Q: The target is the transcription termination/antitermination protein NusG from Ignavibacteriota: MEELRKWFALYTKPRHEFKAAEQLNSISVENYLPTITKLKKWSDRKKRVTEPLFNGYIFIHATEKERFISVEQKAIIKTIFFDGKPSVIPEWQIDSLRGMLKETQNVSVLNELVTGNCVKVINGPFSGVEGVIYEVNKDETMLAISVEMLNRSVLVKLPAESIVKKSNN

The starting minibinder is: MIESLFDLYIKDRDKFDEIADKAPDERLYERLFVGAFDYGNAEEKREGLRLVLAGDFAGAERLYEEAKRKRRRRQ

Here is the predicted structure of the unmutated complex.
């Protein structure tokens, strides 16, 4: 019986996130590179560009053996470590990123965590997504999906008709 | 806080790209922005960042090569 797989975060070389995904695919390691498409500054025109959501990171769903092989790929620098151990990303954070990005590209990334009580969206396009909510003004509510091991939060506008419940995460 | 090329890339990609695109040639880009991306101790990383932000790519290259020499001598 193979060892259980966990989600780890890896650092990539600069501008090598897509190359890292290619290399990981070639060795059959499950990986997730969240991306966002945005309109880039136009000196003489606008262009849609797809970039990593988190510059310099890629996630892998891997055993320890697969993690060691992954860091041998040329585009990979190292595993993110916390307190001397590989940092494990909770699966619900990965799932929330996937669920949100499936529905929208209109997001912001903060280089810090948003603190508060975690909720789970129970209806609409973001059903199943977990994060911290807060009001920006009386007509605008934001959902912040934290990736704790990266010290990052992803902000998205919560649809006006969303219903949430307390989450134990 | 941005204290290294690594920090700059992960926290402010646009600024990283702006500076990296000013590298005089592909050789210096590969040495300074890829080879030295997460190399050195904290002080070396801060100084390397300062030099490239100031456009002193030759100074950054010398810093990186000296840092590599120090680690070879300690064997």
């Amino acid at each position: 019986m193979e060892e259980l797989r966990k989600w780890f975060a890896l650092y990539t070389k600069p501008r090598h996130e897509f190359k890292a995904a290619e290399q990981l695919n070639s060795i059959s390691v499950e990986n997730y590179l969240p991306t966002i498409t945005k309109l880039k500054k136009w000196s003489d025109r606008k262009k849609r560009v797809t970039e990593p959501l988190f510059n310099g990171y890629i996630f892998i769903h891997a055993t320890e053996k697969e993690r060691f092989i992954s860091v041998e790929q040329k585009a990979i620098i190292k595993t993110i470590f916390f307190d001397g151990k590989p940092s494990v990303i909770p699966e619900w954070q990965i799932d929330s990123l996937r669920g949100m990005l499936k529905e929208t590209q209109n997001v912001s990334v903060l280089n810090e965590l948003v603190t508060g009580n975690c909720v789970k969206v129970i209806n609409g396009p973001f059903s199943g997504v977990e994060g911290v909510i807060y009001e920006v003004n009386k007509d605008e509510t934001m959902l912040a999906i934290s990736v704790e091991m990266l010290n990052r939060s992803v902000l998205v506008k919560l649809p006006a008709e969303s219903i949430v419940k307390k989450s134990n995460n | 806080m941005i204290e290294s090329l690594f920090d700059l890339y992960i926290k402010d990609r646009d600024k990283f790209d702006e500076i990296a695109d000013k590298a005089p040639d592909e050789r210096l880009y590969e040495r300074l922005f890829v080879g030295a991306f997460d190399y050195g101790n904290a002080e070396e990383k801060r100084e390397g960042l300062r030099l490239v932000l100031a456009g002193d790519f030759a100074g950054a290259e010398r810093l990186y090569e000296e840092a590599k020499r120090k680690r070879r001598r300690r064997q």

A: All structures and binding effects here are computed predictions, not measurements.

Q: What happens with serine in place of the binder's Arg13 and glutamate in place of its Val34?

A: This mutant is expected to reduce affinity. In helix 2, Arg13 hydrogen-bonds to the target's Asn55, despite sitting near the like-charged target Arg15. Serine only grazes Asn55. In helix 3, glutamate gives up valine's faint contact with target Lys13 and Pro14.

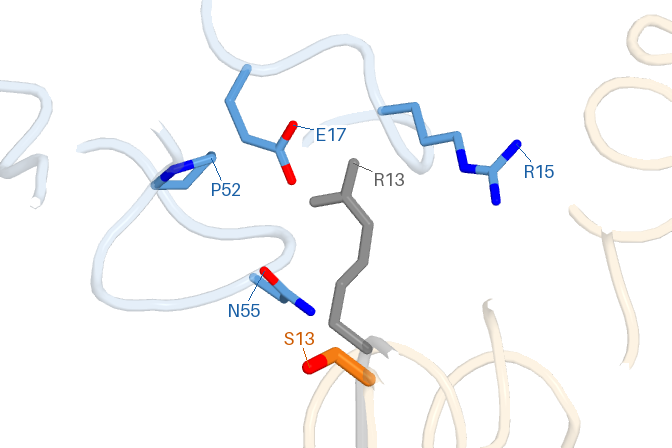
Serine in place of Arg13 near target Arg15 and Asn55, with the old side chain gray, the new one orange and target residues blue. Here and below, any dashes link polar atoms that lie close in one sampled model; the text counts only contacts that most of the models share.

Q: And phenylalanine in place of Tyr9, with tryptophan in place of Ala20?

A: The pair is predicted to be very damaging. Tyr9, in helix 1, lies against target Pro14, Arg15, Glu17, Asn55 and Gly56, hydrogen-bonding to Glu17 and the Arg15 backbone. Phenylalanine lacks the hydroxyl and loses those bonds. Tryptophan settles against Pro14 and Arg15, apparently without compensating.

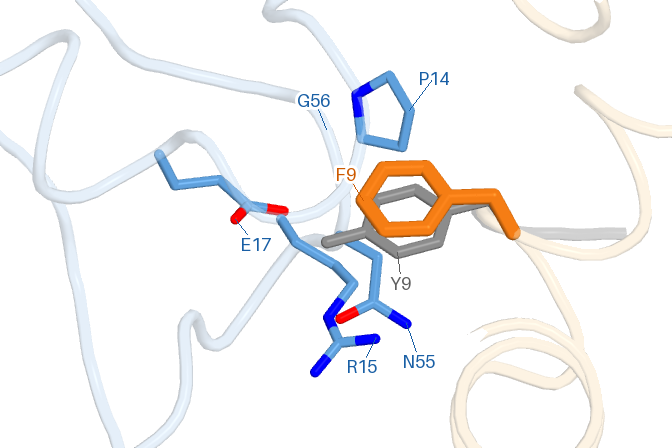
Phenylalanine in place of Tyr9, beside target Pro14, Arg15 and Glu17.

Q: What about tyrosine in place of Ile10 and serine in place of Tyr29?

A: It underperforms in silico. The new tyrosine keeps isoleucine's contact with target Tyr57 and also reaches Tyr11, Asn55 and Gly56, but serine loses Tyr29's packing against target Arg15. The binder's Arg13 also loses its hydrogen bond to Asn55.

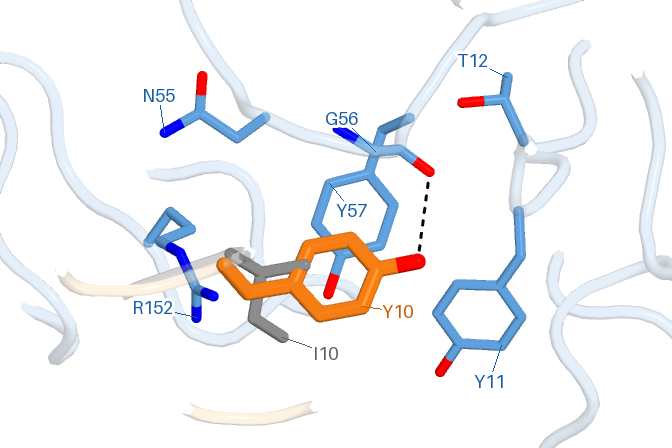
Tyrosine in place of Ile10, with target Tyr11, Asn55 and Tyr57.

Q: Tyrosine in place of Phe33 and leucine in place of Phe37?

A: These swaps are expected to enhance affinity, and the mutant becomes the running best. Both sit in helix 3. Where Phe33 only brushes target Pro14, tyrosine rests against Pro14 and Ile77. Leucine leaves Pro14, keeps Ile77 and adds target Tyr11 and Lys78, while binder Val34 now meets Ile77. The helix probably fits this largely nonpolar patch better, though neither swap can be credited alone.

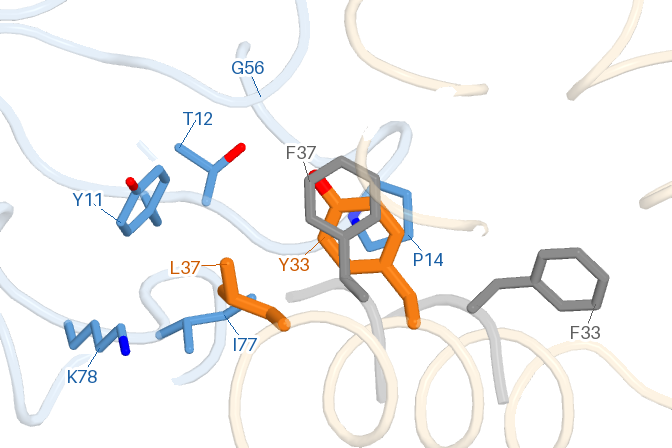
Tyrosine in place of Phe33 and leucine in place of Phe37 near target Pro14 and Ile77, with the old binder laid onto the new pose.

Q: From there, phenylalanine in place of Asp21 and asparagine in place of Leu37?

A: That is expected to hurt badly. Asp21's salt bridge to target Arg15 disappears, and phenylalanine finds no lasting partner. Polar asparagine abandons leucine's contacts with target Tyr11 and Ile77, merely skimming Lys78.

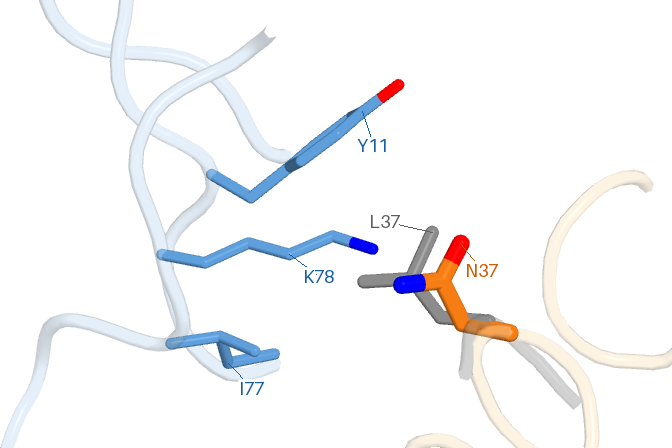
Asparagine in place of Leu37, by target Tyr11, Ile77 and Lys78.

Q: Lysine in place of Tyr9 and glutamine in place of Ala20?

A: This mutant greatly underperforms the running best in silico. It has no reliable modelled pose, so its contacts are unknown. Ala20 hardly meets target Arg15, making the loss of the well-connected Tyr9 the likelier cause.

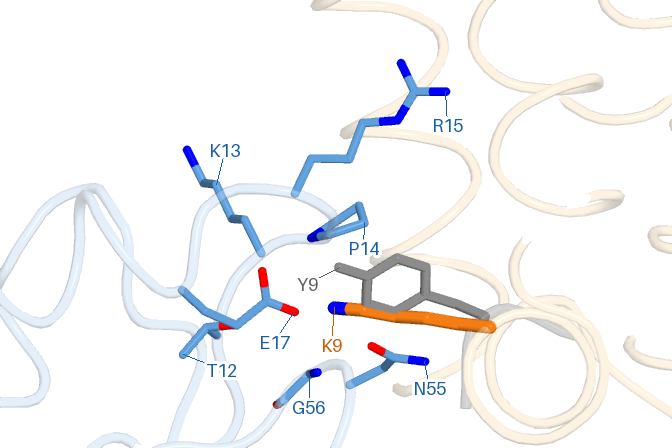
Lysine in place of Tyr9, laid onto the earlier design's pose, near target Pro14, Glu17 and Asn55.

Q: How about serine in place of Phe6 and glutamate in place of Tyr33?

A: Together they are predicted to be highly damaging. Serine loses Phe6's contact with target Tyr11, and glutamate keeps target Pro14 but not Ile77. Both remove rings from hydrophobic contacts. The salt bridge from binder Asp14 to target Lys40 also goes.

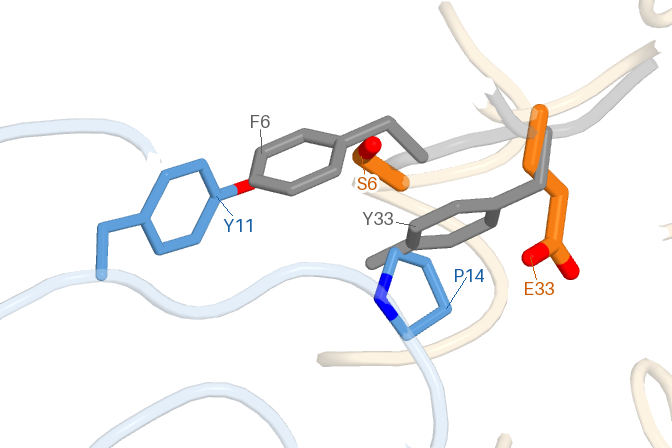
Serine in place of Phe6 and glutamate in place of Tyr33 near target Tyr11 and Pro14, with the old binder laid onto the new pose.

Q: Alanine in place of Phe6 and isoleucine in place of Tyr9?

A: They are expected to reduce affinity sharply, and the binder's placement becomes uncertain. Alanine is presumably too short to cover target Tyr11, and isoleucine cannot supply tyrosine's side-chain hydrogen bonds.

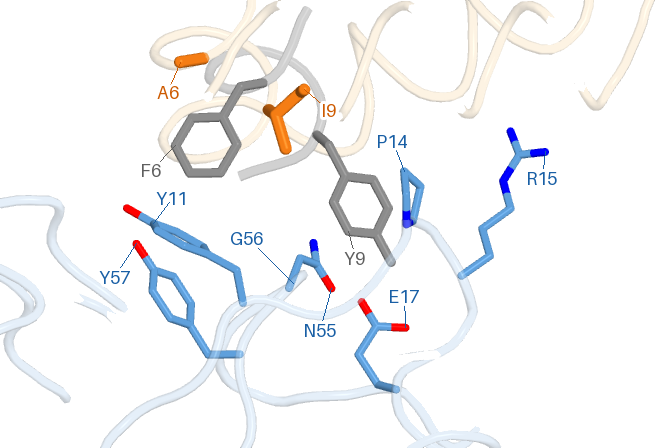
Alanine in place of Phe6 and isoleucine in place of Tyr9, with target Tyr11, Pro14 and Glu17.

Q: What do tyrosine in place of Arg13 and phenylalanine in place of Asp17 do?

A: They are expected to hurt a great deal. Tyrosine still lies against target Asn55, but phenylalanine offers target Arg15 only packing, where Asp17 makes a salt bridge and a backbone hydrogen bond. Binder Tyr9 also loses packing against target Arg15 and Glu17. Arg15 may prefer an acidic partner.

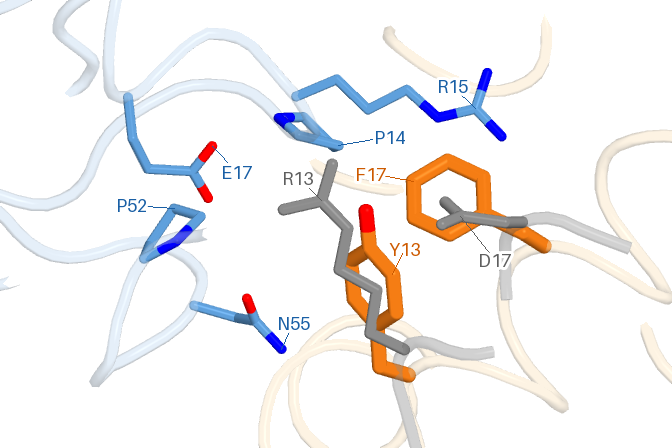
Tyrosine in place of Arg13 and phenylalanine in place of Asp17, beside target Arg15 and Asn55.

Q: Glutamine in place of Tyr33 and phenylalanine in place of Leu37?

A: In silico, this underperforms by a wide margin. Glutamine retains target Pro14 but loses Ile77, and the restored phenylalanine misses target Tyr11. Binder Val34 also leaves Ile77, and binder Asp38 loses its salt bridge to target Lys78, suggesting a less well seated helix 3.

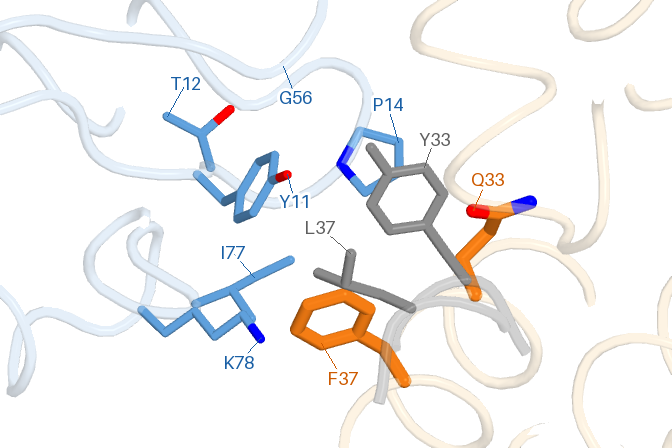
Glutamine in place of Tyr33 and phenylalanine in place of Leu37, with target Tyr11, Pro14 and Ile77.

Q: Leucine in place of Tyr9 and isoleucine in place of Leu37?

A: The combination is predicted to be severely damaging. Leu9 keeps target Pro14 and Asn55 but loses Arg15, Glu17 and Gly56. Isoleucine, which branches nearer the backbone than leucine, holds target Tyr11 but lets go of Ile77 and Lys78.

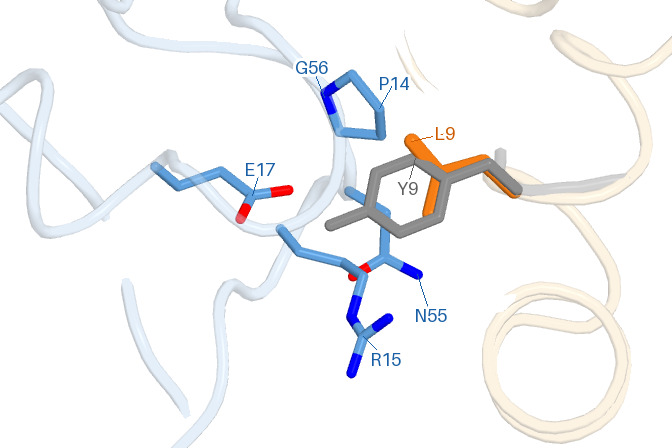
Leucine in place of Tyr9, near target Pro14, Glu17 and Asn55.

Q: And valine in place of Ile10, with histidine in place of Tyr33?

A: This is expected to reduce affinity greatly. Like isoleucine, valine only skims target Asn55, Tyr57 and Arg152. The smaller, more polar histidine keeps target Pro14 but loses Ile77, making it the likelier cause. Binder Val34 also slips off Ile77, and Leu37 off target Tyr11.

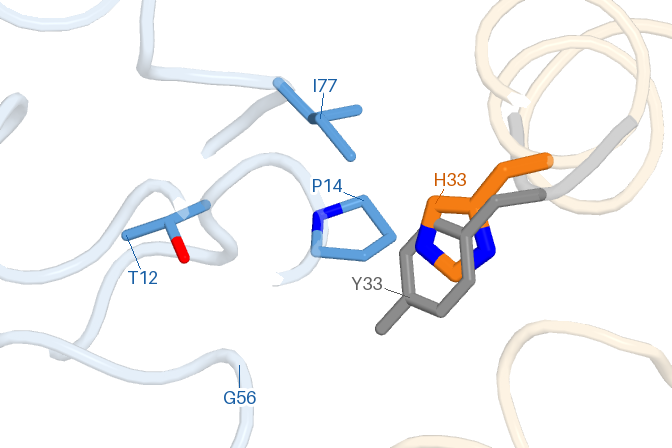
Histidine in place of Tyr33, by target Pro14 and Ile77.

Q: What if leucine in place of Tyr9 comes with aspartate in place of Glu26?

A: That is expected to hurt. Leu9 again loses target Arg15, Glu17 and Gly56, and the shorter aspartate in helix 3 gives up only a light touch on target His16. Binder Arg13 regains its hydrogen bond to target Asn55 and binder Phe16 meets target Arg15, but these gains apparently cannot replace tyrosine's bonds. The setback is smaller than when Leu9 comes with Ile37, hinting that the isoleucine carries its own cost.

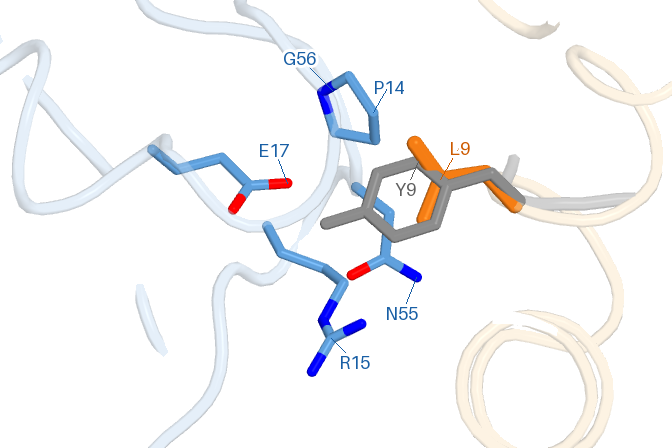
Leucine in place of Tyr9, with target Arg15, Glu17 and Gly56.

Q: Methionine in place of Tyr9 and phenylalanine in place of Tyr33?

A: The swaps are predicted to be strongly damaging. Phenylalanine preserves packing against target Pro14 and Ile77, whereas methionine keeps only target Asn55 and Gly56. That points toward position 9, without clearing position 33.

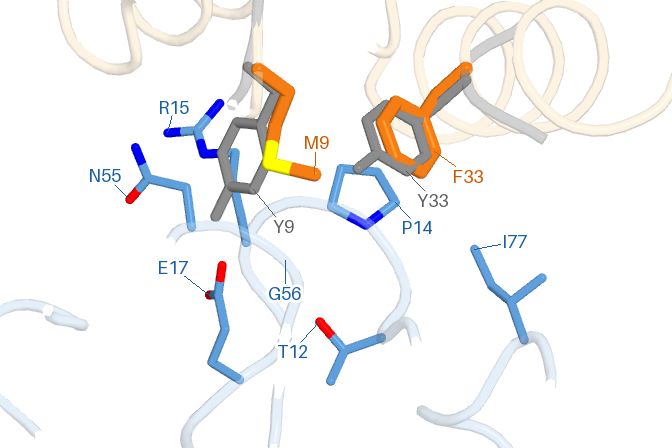
Methionine in place of Tyr9 and phenylalanine in place of Tyr33, near target Pro14, Asn55 and Ile77.

Q: Tyrosine in place of Phe16 and leucine in place of Asp38?

A: This mutant outperforms the running best in silico and takes its place. Tyrosine rests on target Pro14 just as phenylalanine does. Leucine trades aspartate's salt bridge with target Lys78 for packing against Ile77 and Lys78, plausibly extending the hydrophobic face of helix 3. Binder Leu37 leaves Lys78, and binder Glu30 meets target Lys13. Either swap could contribute.

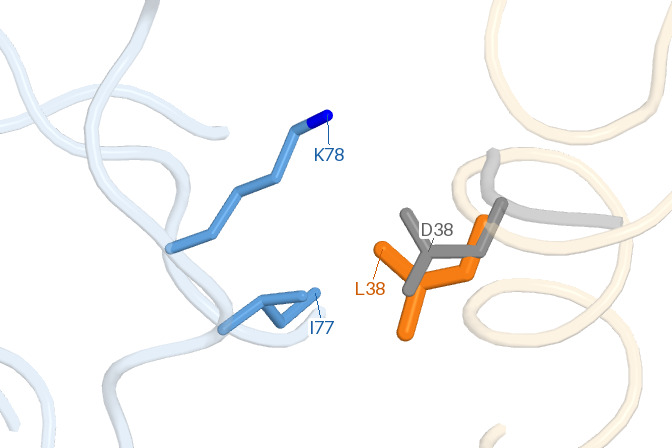
Leucine in place of Asp38, beside target Ile77 and Lys78.

Q: Alanine in place of Ile10 and proline in place of Arg13?

A: They are predicted to be tolerated, with little change, so the running best stays. Alanine, like isoleucine, scarcely meets the target. Proline loses most of arginine's contact with target Asn55 but removes a positive charge near target Arg15, effects that may cancel.

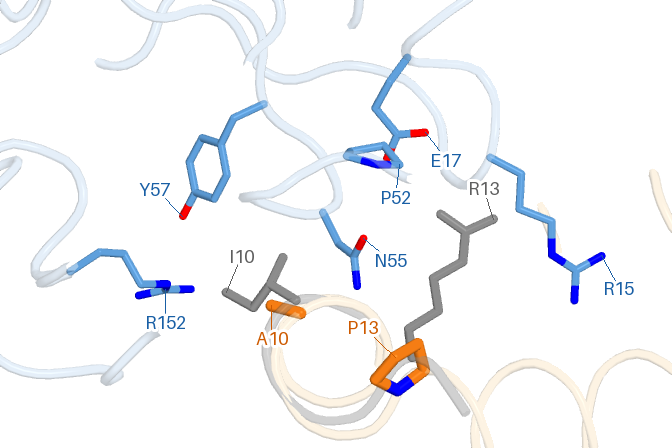
Alanine in place of Ile10 and proline in place of Arg13, with target Arg15, Asn55 and Arg152.

Q: Lysine in place of Tyr33 and glutamate in place of Leu37?

A: This is expected to hurt severely. No dependable pose emerges, but charged side chains probably suit target Tyr11, Pro14 and Ile77 poorly compared with the ring and leucine they replace.

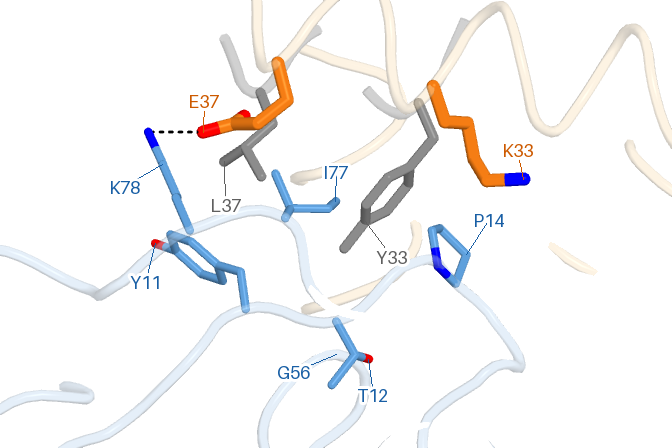
Lysine in place of Tyr33 and glutamate in place of Leu37, by target Tyr11, Pro14 and Ile77.

Q: Phenylalanine in place of Arg13 and tyrosine in place of Ala20?

A: The mutant underperforms heavily in silico. Phenylalanine only brushes target Arg15 and Asn55, while tyrosine leans on Arg15 more than alanine does. Binder Asp14 loses its bridge to target Lys40, and binder Tyr16 leaves target Pro14, so the rings may displace helix 2.

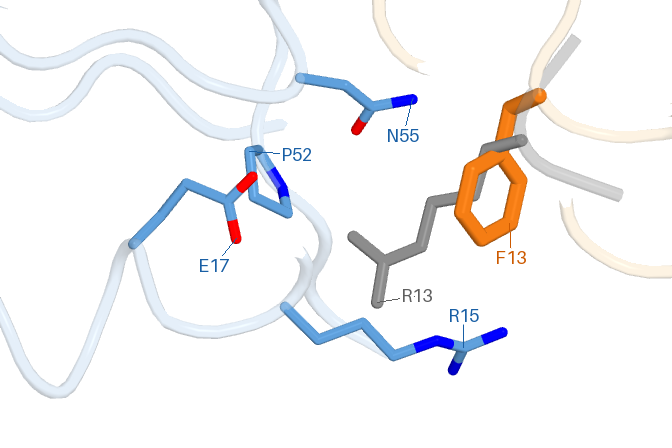
Phenylalanine in place of Arg13, near target Arg15 and Asn55.

Q: Which design comes out best overall?

A: The one carrying Tyr16, Tyr33, Leu37 and Leu38, which outperforms the start in silico and has a confidently predicted interface: MIESLFDLYIKDRDKYDEIADKAPDERLYERLYVGALLYGNAEEKREGLRLVLAGDFAGAERLYEEAKRKRRRRQ

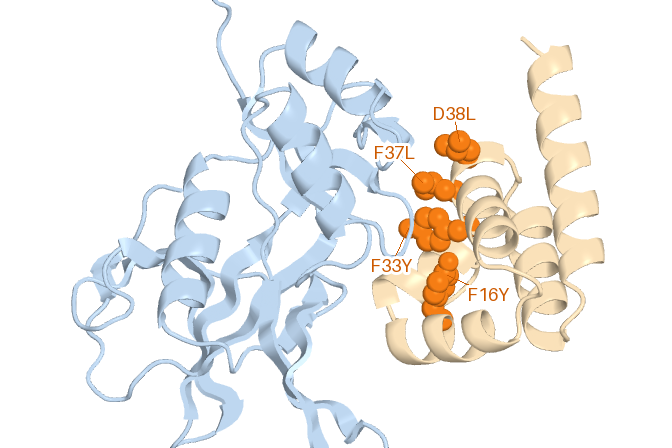
The whole final complex, with the target pale blue, the binder pale orange and side chains that differ from the start as orange spheres.

Q: What does this target want from a binder?

A: The predictions favor tyrosine at binder position 9, packed among target Pro14, Asn55 and Gly56 and hydrogen-bonded to Glu17 and the Arg15 backbone. They also favor a hydrophobic face on helix 3, with tyrosine at 33, valine at 34 and leucines at 37 and 38, covering target Tyr11, Pro14, Ile77 and Lys78. Binder rings at 6 and 16 add packing, while Asp14, Asp17 and Glu30 pair with target Lys40, Arg15 and Lys13, respectively. Binder positions 10 and 13 appear less demanding.

They disfavor replacing Tyr9, putting charged or smaller polar side chains at 33 or 37, shrinking Phe6, and adding bulky rings around target Arg15. Because the swaps come in pairs, each preference for a single position remains an inference.